Mutations in a minibinder against a Paeniclostridium sordellii zinc ribbon protein

The target is a zinc ribbon domain-containing protein from Paeniclostridium sordellii, or possibly one domain of it. Its binding site consists of β-strands and adjoining loops, and the binder is a helical protein of 63 residues. All structures and binding outcomes here are computed, not measured.

Target sequence: MSINCKNCKKTISEDSKFCFNCGVKIEKDVINENDEVLKFCDANMGFTKGQLYAYSDRIEFVSKKVIKKMYYYNLKKVKKSFGVIDLKTIEGENESFSVEDNVDEWINLLMIE

Starting binder sequence: MSEDEAEMMVAEWAPIMLKSDDPDAVYRMFDETLKKMGVSKKDRKFIKKALAQRYLQLEAENN

Predicted structure:
């Protein structure tokens, strides 16, 4: 029931939010099996500037204001509209992003063959 | 162009684009309007994509 801190290698409780030895935040997401970043780029959600990350099971938009996670299994529709990425979830939510990268490559990544 | 001015223009034009029979034409007119105002190509690419995103948001909300 313990883990090693990635920063200082001390053994700490797996429920720890901060390492008692070095003070770094323990960013232990309970569902982080596929944490390899497959693709990323600078992106915008409206006027909010940030970065878009692709993982094996989801994409994330990360900015100073917000972190938006969109899991592939929840995506109902993915398309390009006016040169931006246009996403619709099964629950009916719509999200869109502009990317400083090849939009078609992002669309292909997000589409299931 | 300041970010505040760009936000105001996007807020003004997105509903126009939503109500239009030809949203692509409105999108092109927006770009030309920014060009006539002397907005750089780099800034026009950013601002017009912000318009597209706001339009898509409004479209989804309007079901």
């Amino acid at each position: 029931m313990s883990i090693n801190c990635k920063n200082c290698k001390k053994t700490i409780s797996e429920d720890s939010k901060f390492c008692f030895n070095c003070g770094v935040k323990i960013e232990k997401d309970v569902i982080n099996e596929n944490d390899e970043v497959l693709k990323f780029c600078d992106a915008n959600m409206g006027f909010t500037k940030g970065q878009l990350y692709a993982y094996s099971d989801r994409i994330e938009f990360v900015s100073k204001k917000v972190i938006k996670k969109m899991y592939y299994y929840n995506l109902k529709k993915v398309k390009k509209s006016f040169g931006v990425i246009d996403l619709k979830t099964i629950e009916g939510e719509n999200e869109s992003f502009s990317v400083e990268d090849n939009v078609d490559e992002w669309i292909n990544l997000l589409m299931i063959e | 162009m300041s970010e505040d001015e760009a936000e105001m223009m996007v807020a003004e034009w997105a509903p126009i684009m939503l109500k239009s029979d030809d949203p692509d034409a409105v999108y092109r007119m927006f770009d030309e309007t920014l060009k006539k105002m002397g907005v750089s190509k780099k800034d026009r690419k950013f601002i017009k994509k912000a318009l597209a995103q706001r339009y898509l948001q409004l479209e989804a909300e309007n079901n």

In the starting model, binder helix 1 meets the target's loop residue F47, and all three helices contribute contacts to another target loop residue, F82. Helix 3 also crosses the target's strands near V84, S96 and S98.

Variant 1. Y27Q/A52N changes binder residues in helices 2 and 3 that both rest against target F82. Predicted affinity for the target after Y27Q/A52N is greatly reduced. No reliable bound arrangement emerges. Two polar amides may make poor partners for a phenyl ring, although their effects cannot be separated.

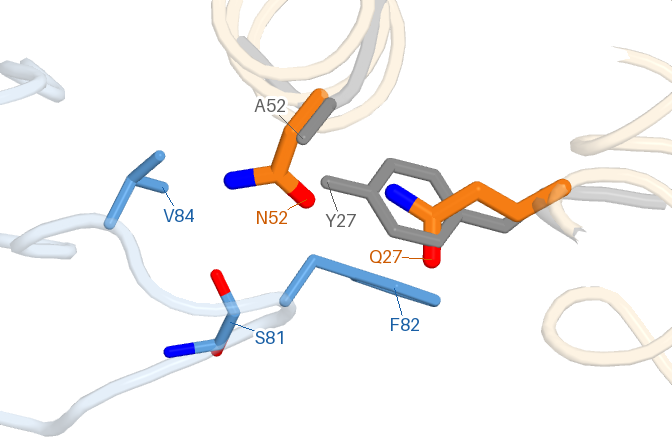
Y27Q/A52N overlaid on the earlier pose near target S81, F82 and V84, with old side chains in gray, new ones in orange and target residues in blue. Only one of the repeated predictions is pictured each time, with dashes for its possible hydrogen bonds; a bond that most other predictions lack is treated as absent in the text.

Variant 2. V10A shortens a helix 1 side chain that contacts target F47. Put simply, V10A is predicted to make the binder stick much less tightly. Its placement becomes uncertain, which suggests that valine's two extra carbons supply important hydrophobic cover for the ring.

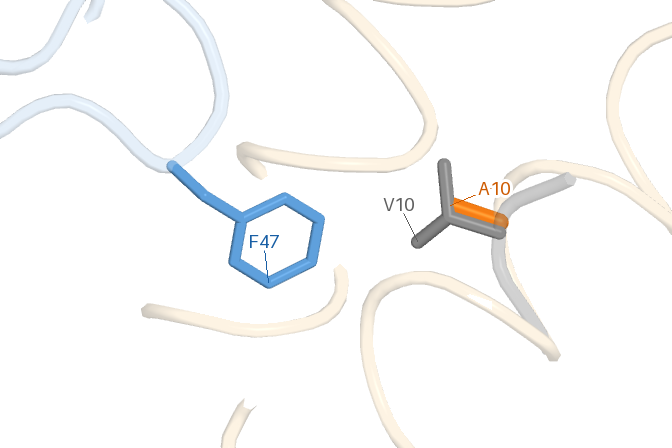
V10A overlaid on the earlier pose beside target F47.

Variant 3. Y27K/F46I replaces the binder's tyrosine at target F82 and its helix 3 phenylalanine, which lies against target N44, F47 and K49. The binder bearing Y27K/F46I is expected to engage the target far less tightly than the best design so far. No dependable complex is found, and the loss of either aromatic ring could be responsible.

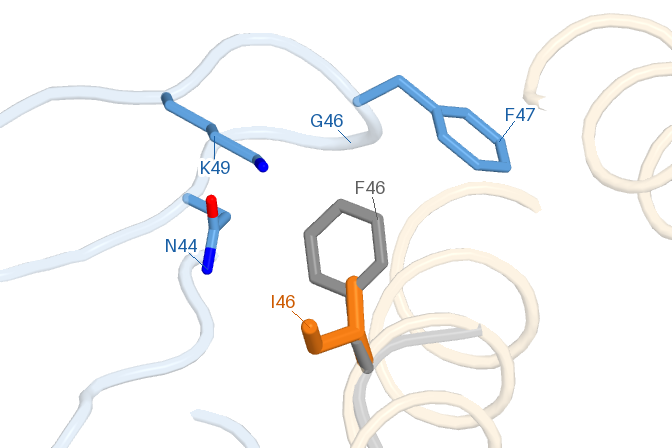
F46I overlaid on the earlier pose among target N44, G46, F47 and K49.

Variant 4. Y55V exchanges a helix 3 ring that touches target F82 for a short, branched side chain. Computed affinity falls sharply. The binder has no convincing position on the target, perhaps because valine cannot reach F82 and also suits a helix less well.

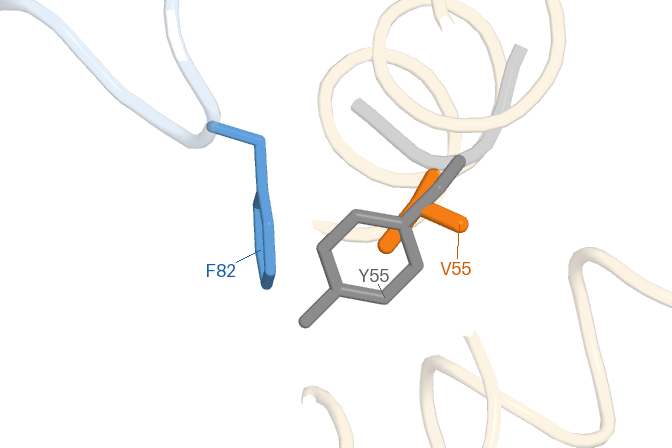
Y55V beside target F82.

Variant 5. D24Y puts a large aromatic group in place of a helix 2 aspartate that contacts target F82. In the model, D24Y makes the binder hold on much more weakly. The binding mode is unresolved. Tyrosine may crowd the residues already gathered around F82.

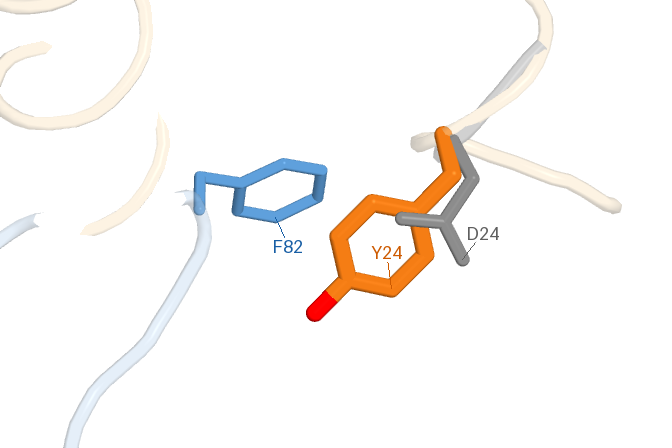
D24Y overlaid on the earlier pose next to target F82.

Variant 6. E7K/D24E reverses a helix 1 charge beside target F47 and lengthens the helix 2 acid beside target F82. This binder is predicted to engage the target more tightly than the starting design, and it becomes the best design so far. Both new residues keep their predecessors' partners, so the contacts do not explain the gain, and neither mutation can be credited alone.

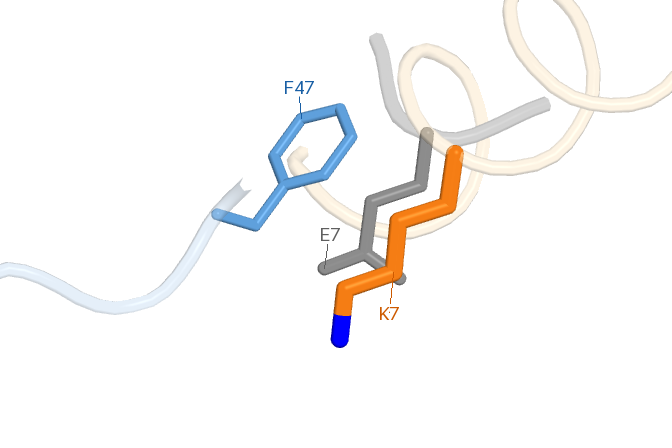
E7K beside target F47.

Variant 7. A60E adds length and charge to a helix 3 alanine that touches target N94. Predicted affinity after A60E is reduced. The glutamate keeps that contact and forms a salt bridge with target K88. An exposed ion pair may not repay the cost of desolvating and immobilizing two flexible side chains.

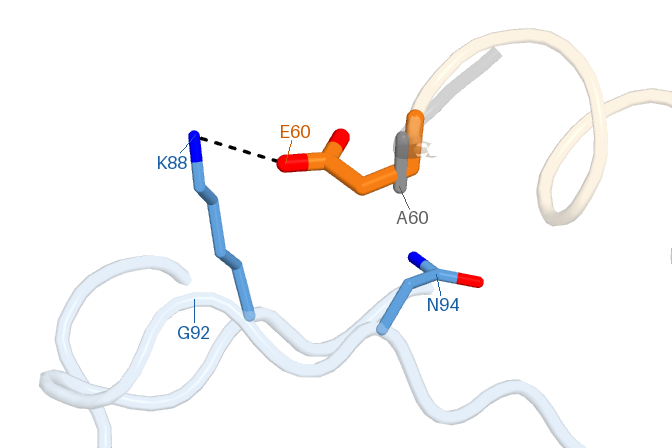
A60E with target K88, G92 and N94.

Variant 8. A60G removes the methyl group with which the same alanine meets target N94. Put simply, the binder is expected to stick less tightly. Glycine hardly reaches N94 and probably loosens the helix, so alanine outperforms both a larger and a smaller replacement.

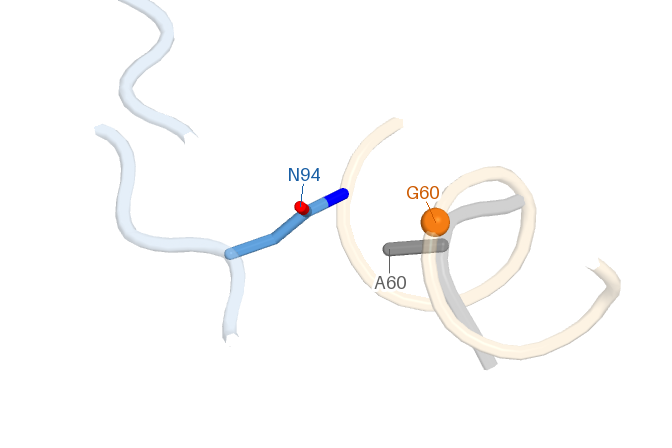
A60G next to target N94.

Variant 9. A6I enlarges a helix 1 alanine that sits against target F47. The modelled binder engages the target less tightly than the best design so far. Isoleucine still touches F47 but gains no other partner. Its branched bulk may hinder the helix from settling close to the ring.

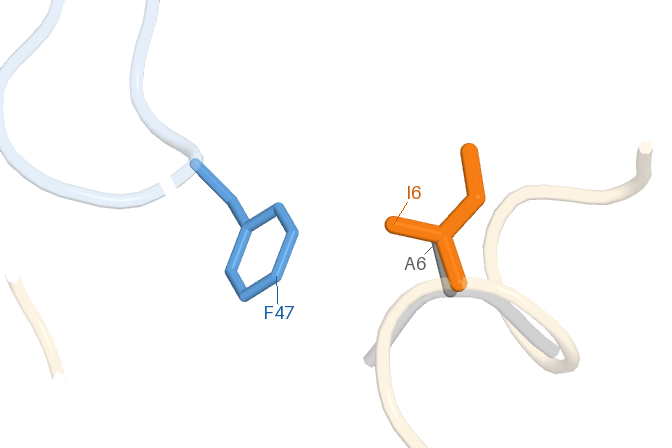
A6I beside target F47.

Variant 10. Y27F removes only the hydroxyl from the helix 2 tyrosine that contacts target F82. Computed affinity is greatly reduced. No trustworthy bound structure results, so a ring alone appears insufficient here. A polar group may matter, although the tyrosine's contacts at this stage do not show why.

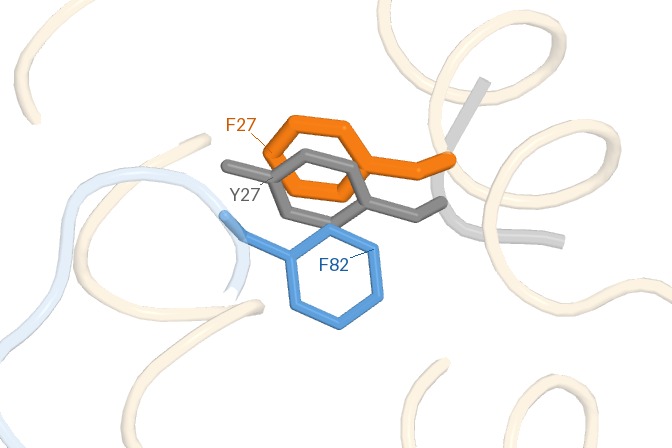
Y27F beside target F82.

Variant 11. A52T adds a branched, polar side chain where a helix 3 alanine meets target F82. The mutation is predicted to make the binder stick far more weakly. As with asparagine here in variant 1, the binder cannot be placed reliably. This position probably has room for little more than a methyl group.

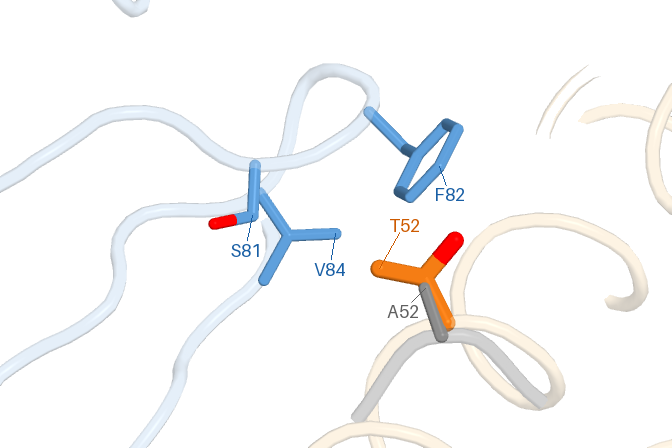
A52T with target S81, F82 and V84.

Variant 12. Q53F/Y55F alters two helix 3 residues. Binder Q53 hydrogen-bonds to the backbone of target G46 and contacts V84, S96 and F97, while binder Y55 touches target F82. The variant is expected to engage the target about as tightly as the best design so far, and it is not carried forward. F53 loses the hydrogen bond and lies against target M45, G46 and S96, while F55 stays on F82. Binder A50 gains target G46, and binder A52 shifts from target F82 to V84. These gains and losses may roughly cancel.

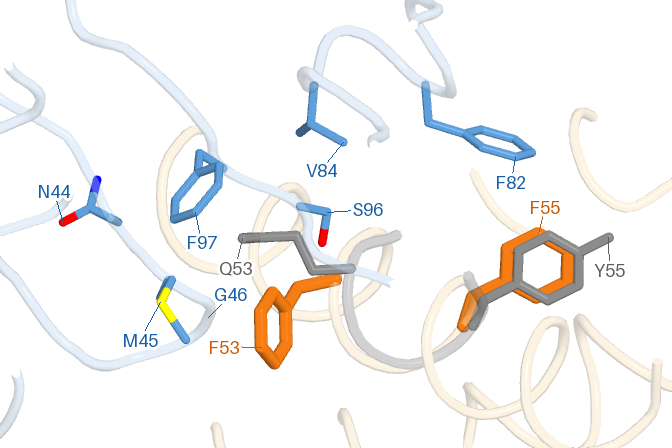
Q53F/Y55F among target N44, M45, G46, F82, V84, S96 and F97.

Variant 13. K7W/L56I changes the helix 1 lysine at target F47 and a helix 3 leucine that contacts target S81 and D86. Predicted affinity drops steeply. No well-defined complex is obtained. Either tryptophan's bulk or isoleucine's branching close to the backbone could spoil the fit.

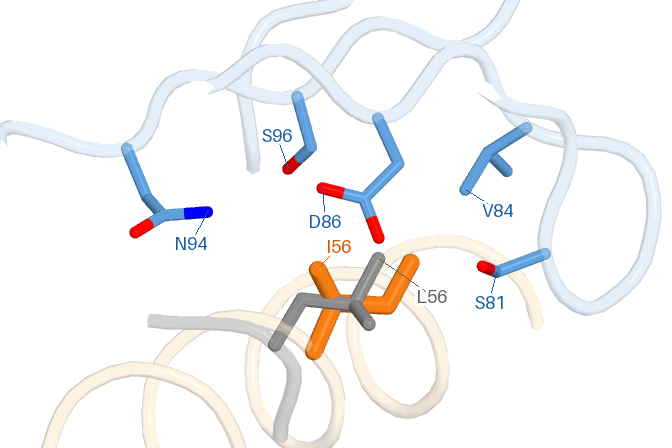
L56I with target S81, V84, D86, N94 and S96.

Variant 14. K49D replaces the binder's helix 3 lysine, which in the best design so far hydrogen-bonds to the backbone of target F82 and touches V84 and S98. Put simply, K49D is predicted to make the binder stick more tightly, and it is kept. The aspartate retains both packing contacts and hydrogen-bonds to target S98. Binder Y27 now bonds to the F82 backbone, and binder K45 bonds to target S98 and the V99 backbone. The short acid seems to let its neighbors form a richer polar network.

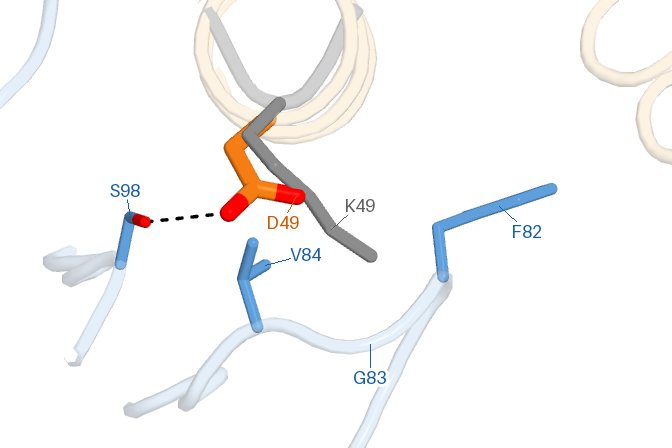
K49D with target F82, G83, V84 and S98.

Variant 15. K7R/Q57E changes the binder's lysine at target F47 and a helix 3 glutamine that only grazes target N94. In the model, this binder engages the target about as tightly as the best design so far, which stays in place. Arginine keeps the F47 contact but approaches the like charge of target K65, and E57 has no persistent partner. The main packing appears undisturbed.

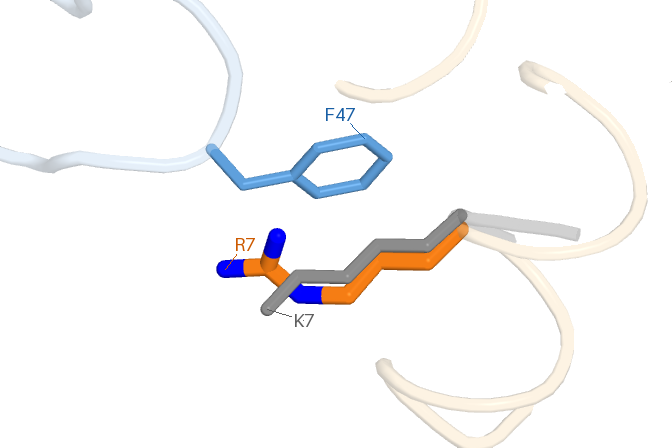
K7R beside target F47.

Variant 16. E3R/E24P replaces a helix 1 glutamate at the fringe of target F47 and the helix 2 glutamate that contacts target F82. Computed affinity is much reduced. The docking is uncertain. Proline could distort helix 2 near F82, but the charge reversal may also contribute.

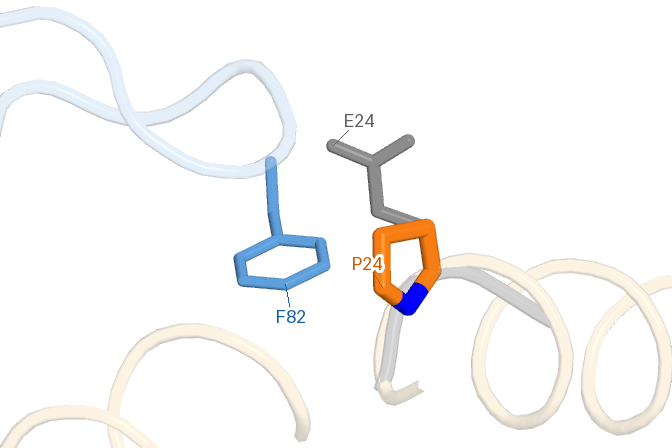
E24P overlaid on the earlier pose beside target F82.

Variant 17. A6V places valine at the binder alanine that faces target F47. The binder is expected to stick less tightly as a result. Valine still meets F47, but binder F46 loses contact with target K49. As with isoleucine, added bulk here may nudge the binder out of its closest fit.

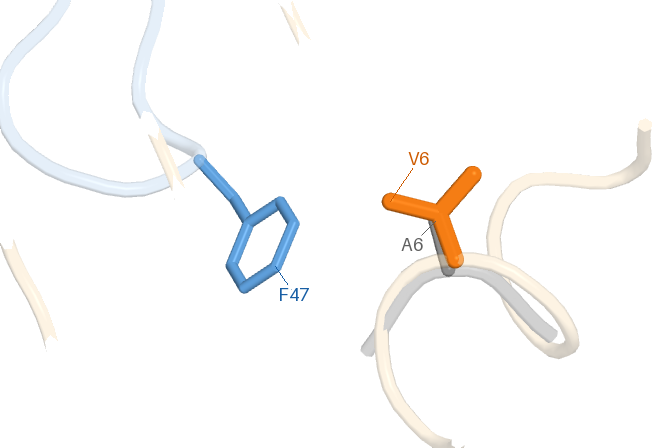
A6V beside target F47.

Variant 18. A6V/V10M enlarges two helix 1 residues that both contact target F47. The modelled binder engages the target far less tightly than the best design so far. V6 stays on F47, M10 scarcely reaches it, and binder K45 and D49 lose their hydrogen bonds to target S98. Because A6V alone costs less, methionine probably adds to the damage, fitting the ring less well than compact valine.

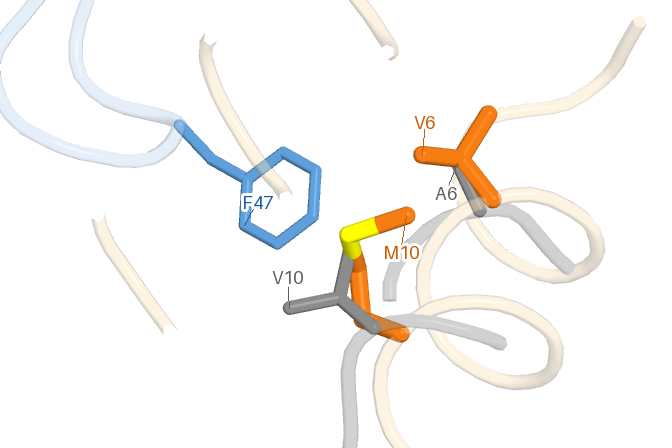
A6V/V10M beside target F47.

Variant 19. Y27H/Q53M replaces two binder residues that hydrogen-bond to the target backbone: Y27, which bonds to and lies against F82, and Q53, which bonds to G46 and touches V84, S96 and F97. Predicted affinity improves, and both mutations are kept. Neither hydrogen bond survives, but H27 remains on F82, and M53 spreads over target N44, M45, G46, V84, S96, F97 and S98. Binder P23 and L56 also gain contact with target F82. Broader packing plausibly outweighs the lost bonds, although the contribution of each mutation is unknown.

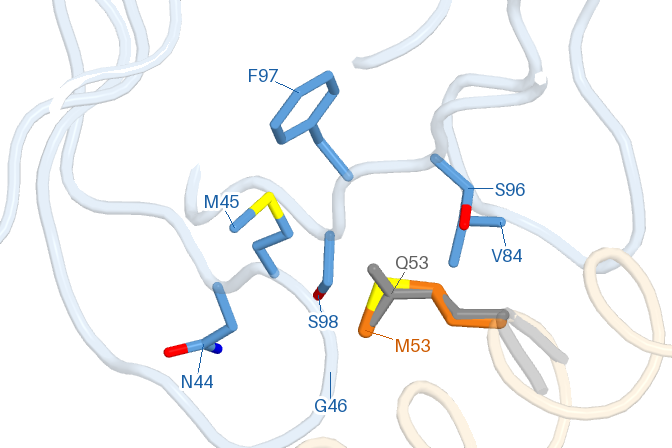
Q53M among target N44, M45, G46, V84, S96, F97 and S98.

The best design overall is variant 19, which carries E7K/D24E/Y27H/K49D/Q53M. It is predicted to bind far more tightly than the starting design, with a confidently modelled interface.

Final binder sequence: MSEDEAKMMVAEWAPIMLKSDDPEAVHRMFDETLKKMGVSKKDRKFIKDALAMRYLQLEAENN

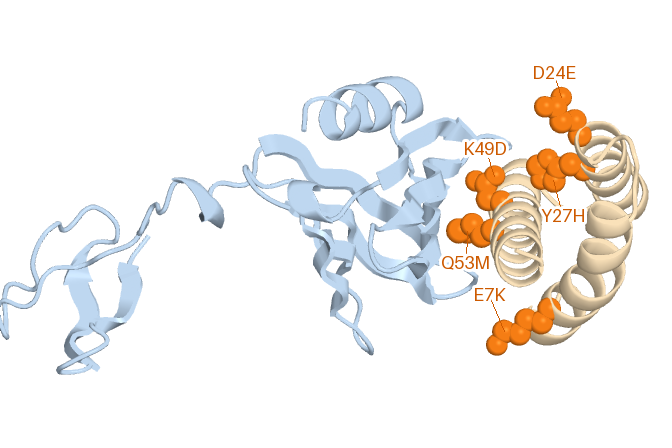
The final complex, with the target in pale blue, the binder in pale orange and side chains that differ from the start as orange spheres.

The predictions favor a binder that fits closely around the target's two loop phenylalanines. At target F47, they favor alanine at binder position 6 and valine at 10, supported by F46 and a long basic residue at 7. At target F82, they favor alanine at binder position 52, an aromatic ring at 55, an acid at 24 and a ring bearing a polar group at 27.

Across the target's strands, the favored design has an aspartate at binder position 49, hydrogen-bonding to target S98 alongside binder K45, and a flexible methionine at 53. Leucine at 56 and alanine at 60 complete the interface. The preferences at positions 7, 24, 46, 53 and 56, and for histidine at 27, rest partly or wholly on paired mutations and are less certain.

The predictions argue against enlarging the binder's alanines at 6, 52 and 60, resizing V10, shrinking Y55, or placing tyrosine at 24, phenylalanine at 27 or glycine at 60. An added salt bridge at the edge of the site does not by itself ensure tighter predicted binding.